# Substitutions in a minibinder against an NAD(P)-dependent oxidoreductase

The target is an NAD(P)-dependent oxidoreductase from the Terrabacteria group: MRIFLAGATGAVGARMLPMLIDDGHEVVAMTRTAAKAGALREAGALPVVADGLDRDAVRGAVLGAEPEVVVHHLTALRGAADFRRFDATFAQTNRLRTEGTRHLLDAARDAGARRIIAQSYAGWPFAKVGGPVKDERAALDDAPPRAQRRTLAAIRELERSVAGARGIEGVVLRYGALYGPGTSLEPGADLAALIVRRRMPVVGSGAGVWSFTHVDDAAGAAVRALDHGAPGVYNVVDDDPAPVAVWLPEVARLLGAPEPRRVPRWIGRLAAGEVGVSLMTRVRGASNALARRELEWAPRYPSWREGLSARGGP

The starting binder is a 63-residue miniprotein: LKGNFKNDEEKLRFLYDKLDERAIALMPLYQAGLKESPTFKRIYAEYDEIDREQIEALERIGQ

Here is the predicted structure of the unmutated complex.
Amino acid sequence: MRIFLAGATGAVGARMLPMLIDDGHEVVAMTRTAAKAGALREAGALPVVADGLDRDAVRGAVLGAEPEVVVHHLTALRGAADFRRFDATFAQTNRLRTEGTRHLLDAARDAGARRIIAQSYAGWPFAKVGGPVKDERAALDDAPPRAQRRTLAAIRELERSVAGARGIEGVVLRYGALYGPGTSLEPGADLAALIVRRRMPVVGSGAGVWSFTHVDDAAGAAVRALDHGAPGVYNVVDDDPAPVAVWLPEVARLLGAPEPRRVPRWIGRLAAGEVGVSLMTRVRGASNALARRELEWAPRYPSWREGLSARGGP
Amino acid sequence: LKGNFKNDEEKLRFLYDKLDERAIALMPLYQAGLKESPTFKRIYAEYDEIDREQIEALERIGQ
């Protein structure tokens, strides 16, 4: 089929593109960076250079592609996340979640696309009540930390616009914390470096539950969603939601790093703000049961423990 | 800690500021090795109580 891939050079898009080409799809791959167009062409895609925040450029690119499916995986992350300044860190990504989603959705409908698939997040946006693991019916948080209010609002707007879209099938894929090639948990990358340098402690109880998604499993779910699953929201996470007190020491061990330090909540609050304390002690993980059934998808990496395991010895 | 708040959101803003005040006050005492001092213990007990109240307010909003 003909596919318009926005975010083709991002962590998930870079894994998805070869899967689409190998399945025999025609892929128009959008990048805002002209220098990356050659690599997209070498991968077998038809590159288009457009900024996701430029309405007319996006519209022209999508209409020119005549796609059956539009994949919206645009992100704009730079450097390590600063939990004290969460909304500032994600400010450009939040514009892509709101303005970018509107531009792609409008263009997809005007081009007569059958389906749009958009990226969201499974984890800290969940309401922090009830059990540790949430399905897609769980409410989002009505009182997020102050520094996450704008990011949560952008996530709500993306999910409502896509999943509630008229005139096109809208699918929202909520990924957990992404790991694998091109992510902050890749050896030598920003989050991995923080863990290796013991700058990411276990705060308080460490009871916050995180869900993880290998980038190949995220890409695989997006490929399944091309023609599987009713319009709606799907948690795309591994089978191993884990509290910070469990996963952070184990991730450190798998990276060959020293054990993380442990600090009480009040120290964590000074170092990483309310967001840091919330991520470490209050957030909820996700169940993938709906994605397994309705997308006919299963994680190739059922646990981050296997997916992060080093090859080549101790 | 009680006050005349219109709603839980106004209460949460007040509690956030009070938690920050206590955490800032605790740090120099902790660094000086004074975590067993009466002053440290009092401020820590206040922090812990405010922290519990914040969690309760957040849970009410989430319902």

The site on the target has two parts. One is helical, with the hydrophobic W266, I267 and L270 among the charged R265, R269, E274 and R282. The other consists of loop residues A127 to V129 and L140 to P145, followed by the helical R146 and R149.

All structures and binding effects here are computed rather than measured, and may be mistaken. Each variant makes one substitution in the parent sequence, meaning the best binder so far, and is compared with it.

## Position 16 on the first helix

We begin with Y16M, which trades an aromatic ring for a flexible, nonpolar chain. The starting binder cannot be placed reliably on the target, so its Y16 has no assignable partners. The variant scores below the parent sequence. Its placement is also uncertain, leaving no contacts to explain the loss.

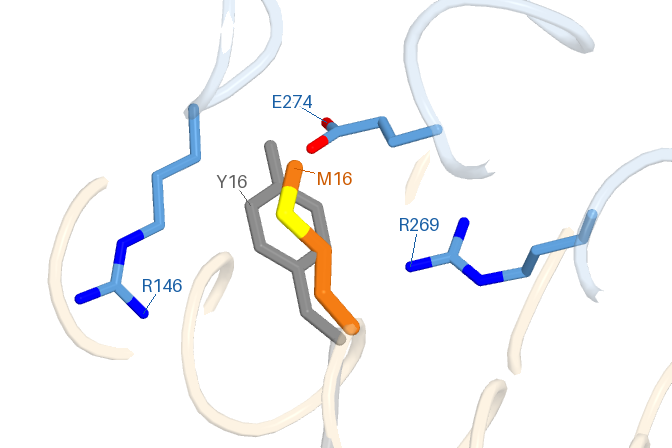
Y16M is shown with the old side chain in gray, the new one in orange, and target residues R146, R269 and E274 in blue. Dashes in these pictures mark polar contacts in a single prediction; the description keeps to bonds found in a majority of the models.

Y16E replaces the same tyrosine with an acid. Predicted affinity falls. Although the site is rich in arginine, a negative charge here does not produce a well-defined complex, and the tyrosine stays.

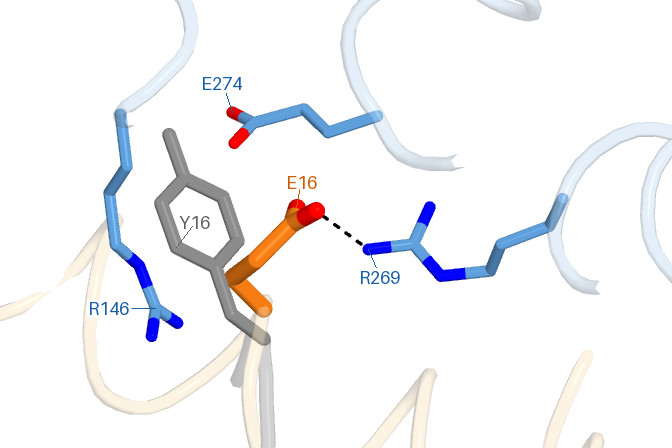
Y16E is shown beside target residues R146, R269 and E274.

## Along both binder helices

On the second helix, L58Y exchanges a leucine, whose partners are likewise unknown, for a larger aromatic residue. This is expected to reduce affinity. The binding mode remains unresolved, so we cannot tell whether the added bulk is responsible.

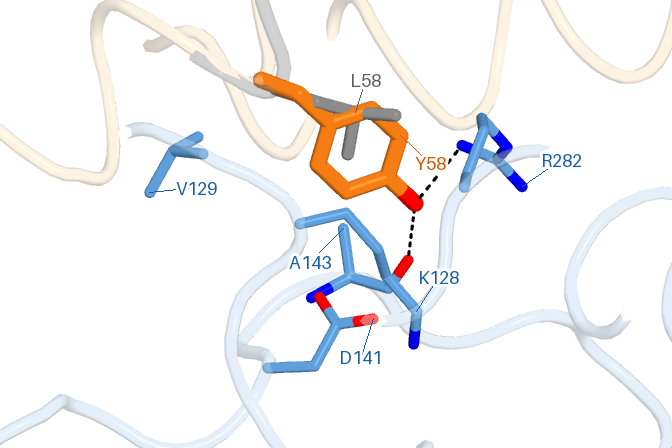
L58Y is shown near target residues K128, V129, D141, A143 and R282, with the old binder laid onto the new pose.

Next door, E59V removes an acid with no established contacts and introduces a branched hydrophobic side chain. The substitution is predicted to diminish binding, again without a dependable pose. Valine generally suits helices less well than glutamate does, which may contribute.

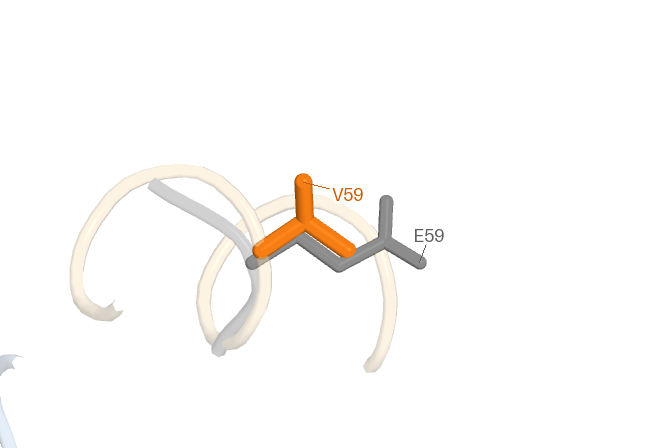
E59V is shown with the old binder laid onto the new pose and no target residue close enough to draw.

D51E, also on the second helix, keeps the charge and lengthens the side chain by one methylene. What the aspartate touches is unclear at this stage. Predicted affinity drops, and the modelled complex is too uncertain to say why.

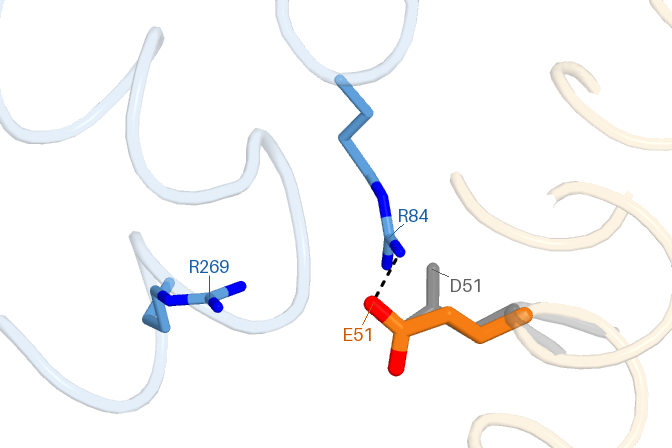
D51E is shown near target residues R84 and R269, with the old binder laid onto the new pose.

Back on the first helix, L19D puts a short acid in place of another leucine without known target partners. It scores below the parent sequence and finds no settled position. Aspartate could cost both hydrophobic packing and helix stability, though that is an inference from chemistry alone.

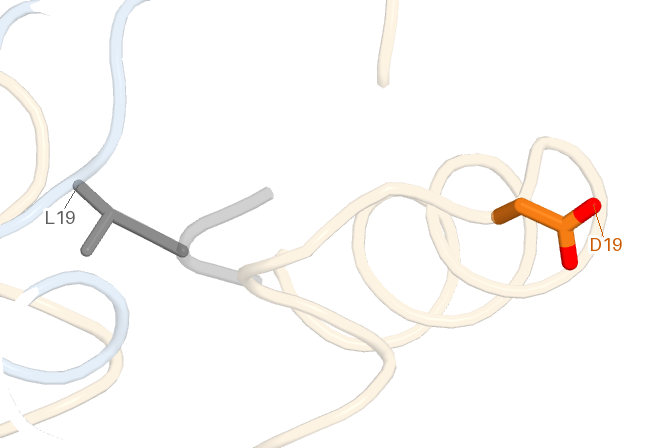
L19D is shown with the old binder laid onto the new pose and no target residue within drawing distance.

## The binder's C-terminal end

The parent sequence is still the starting one. G62N adds an amide side chain at the end of the second helix, where the glycine has no contacts we can trust. Predicted affinity rises sharply, and the binder now takes up a defined position.

Binder N62 rests against target A127 and V129 and hydrogen-bonds to target D141 and the backbone of D142. An amide can both donate and accept hydrogen bonds, which suits a loop's exposed polar groups, so it plausibly anchors this end of the helix. G62N is carried forward.

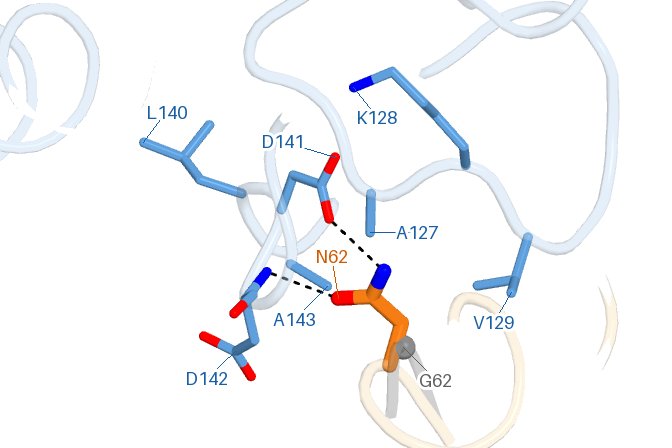
G62N is shown among target residues A127 to V129 and L140 to A143.

## The first helix against target W266 and R269

In this pose, binder D20 forms a salt bridge with target R269. D20W replaces it with a large, neutral indole. The variant scores far below the parent sequence, and the defined binding mode disappears. Loss of the charge pair is a likely cause, with crowding a possible addition.

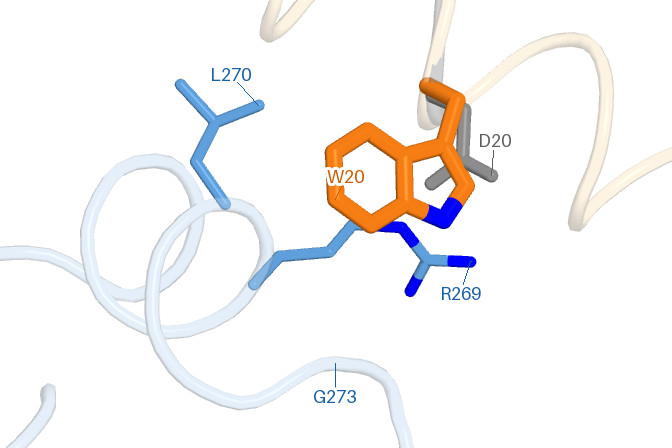
D20W is laid onto the parent's pose beside target residues R269, L270 and G273.

Y16D revisits the binder's tyrosine, which now lies against target R146 and E274 and has a backbone hydrogen bond to target R269. The substitution is expected to reduce affinity.

Binder D16 keeps the backbone bond and gains a salt bridge to R269, but it also sits close to the target's negatively charged E274. Elsewhere, binder L58 gains packing against target A143, while binder R13 approaches the like-charged target R149. The repulsions, perhaps with the loss of the ring's packing, seem to outweigh the gains.

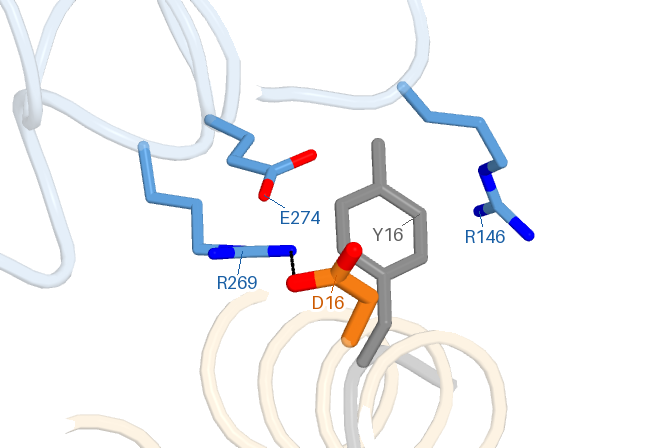
Y16D is shown with target residues R146, R269 and E274.

Y16S takes the same ring away from target R146 and E274 and leaves a small, neutral hydroxyl. This is predicted to boost binding, and S16 joins N62 in the parent sequence.

The serine retains the backbone bond and adds a further hydrogen bond to target R269. Binder E9 also gains a salt bridge with target R149, while binder L58 eases away from target R282. Serine probably works because it engages R269 without bringing negative charge near E274. That reading fits the losses with both acids and with methionine, a poor hydrogen-bonding partner, although Y16E and Y16M were tested in a binder without a settled pose.

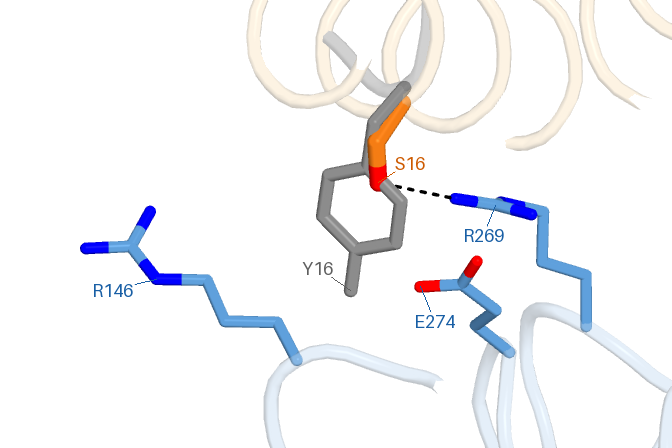
Y16S is shown with target residues R146, R269 and E274.

Further along the helix, binder L26 leans on target W266, and L26Y makes it aromatic. Predicted affinity falls steeply. The variant can no longer be placed with confidence, so the reason is uncertain, but a longer, rigid ring with a polar tip may not fit where leucine does.

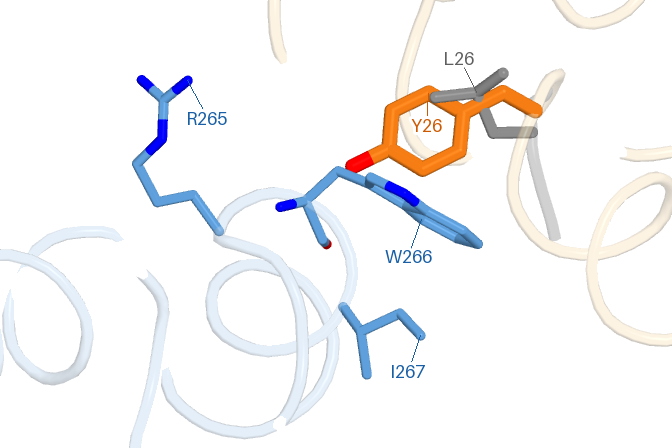
L26Y is laid onto the parent's pose near target residues R265, W266 and I267.

D20N turns the binder aspartate that pairs with target R269 into an amide of almost identical shape. This is expected to reduce affinity greatly, and the pose again becomes unreliable. Asparagine and tryptophan differ widely in size but both remove the charge, which points to the salt bridge as what matters here.

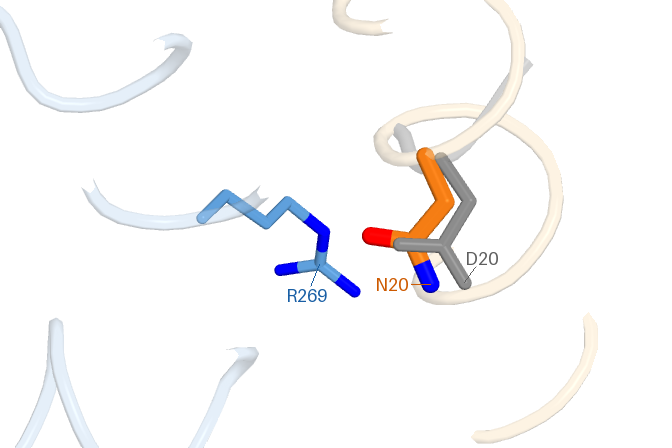
D20N is laid onto the parent's pose next to target R269.

## The second helix near target A143

Binder L58 now only grazes target A143 and R282. L58K gives it a longer chain ending in a positive charge. The variant scores above the parent sequence and replaces it.

Binder K58 packs against target A143 and forms a salt bridge with target E274. Its methylenes apparently supply the nonpolar contact while its amine reaches the acid. Neither leucine nor the tyrosine tried in the starting sequence can offer that charge pair.

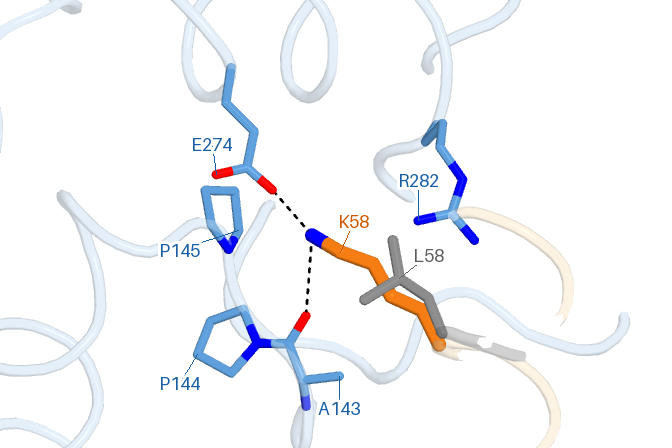
L58K is shown with target residues A143, P144, P145, E274 and R282.

## The first helix near target L270

Binder A23 tucks its methyl group against target W266 and L270. A23L enlarges the side chain while keeping it hydrophobic. The substitution is predicted to diminish binding severely, and no trustworthy pose remains. The likeliest inference is that the helix approaches the target too closely here to accommodate leucine, so the alanine stays.

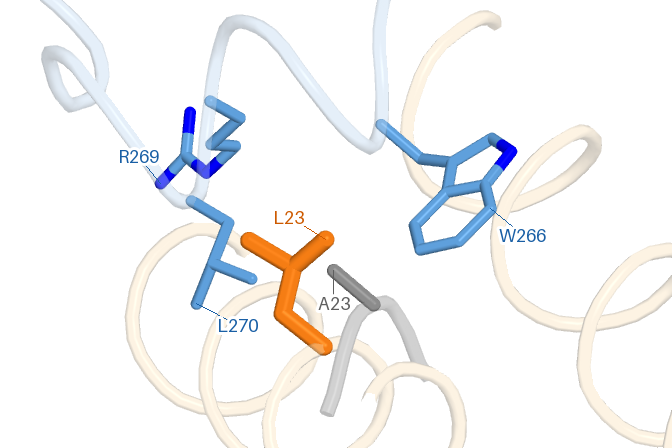
A23L is laid onto the parent's pose beside target residues W266, R269 and L270.

## The whole interface

The best design combines Y16S, L58K and G62N, and scores far above the start: LKGNFKNDEEKLRFLSDKLDERAIALMPLYQAGLKESPTFKRIYAEYDEIDREQIEAKERINQ

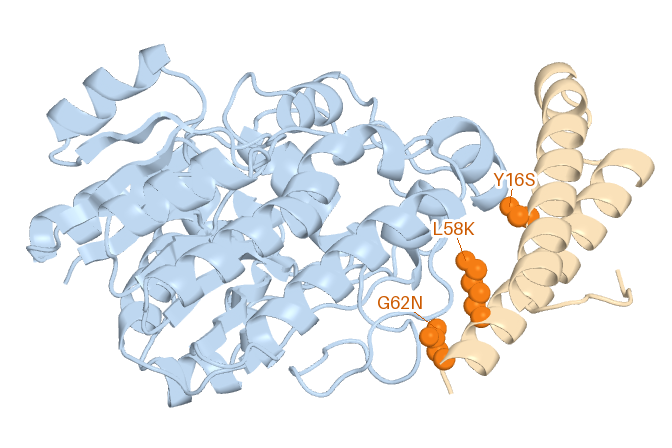
The final complex is shown with the target in pale blue, the binder in pale orange, and side chains that differ from the start as orange spheres.

The predictions favor a binder that surrounds the target's hydrophobic patch. Binder A23, L26, M27, Y30, F40, Y44 and Y47 all contact target W266, with A23 and M27 also reaching target L270 and Y30 reaching target I267. Of these, only positions 23 and 26 were varied, and they prefer a small alanine and an aliphatic leucine to the bulkier alternatives tried.

Around that patch, the predictions favor closely matched polar groups on the binder: an acid at 20 and a small, neutral hydrogen-bonding residue at 16 for target R269, a long basic side chain at 58 for target E274, and an amide at 62 for the target loop at D141 and D142. Modelled salt bridges from binder E9 to target R149 and from binder D51 to target R265 add to these.

The changes to avoid, by the same predictions, are neutralizing position 20, enlarging 23 or 26, and putting an acid at 16, where it can reach target R269 but also comes close to target E274.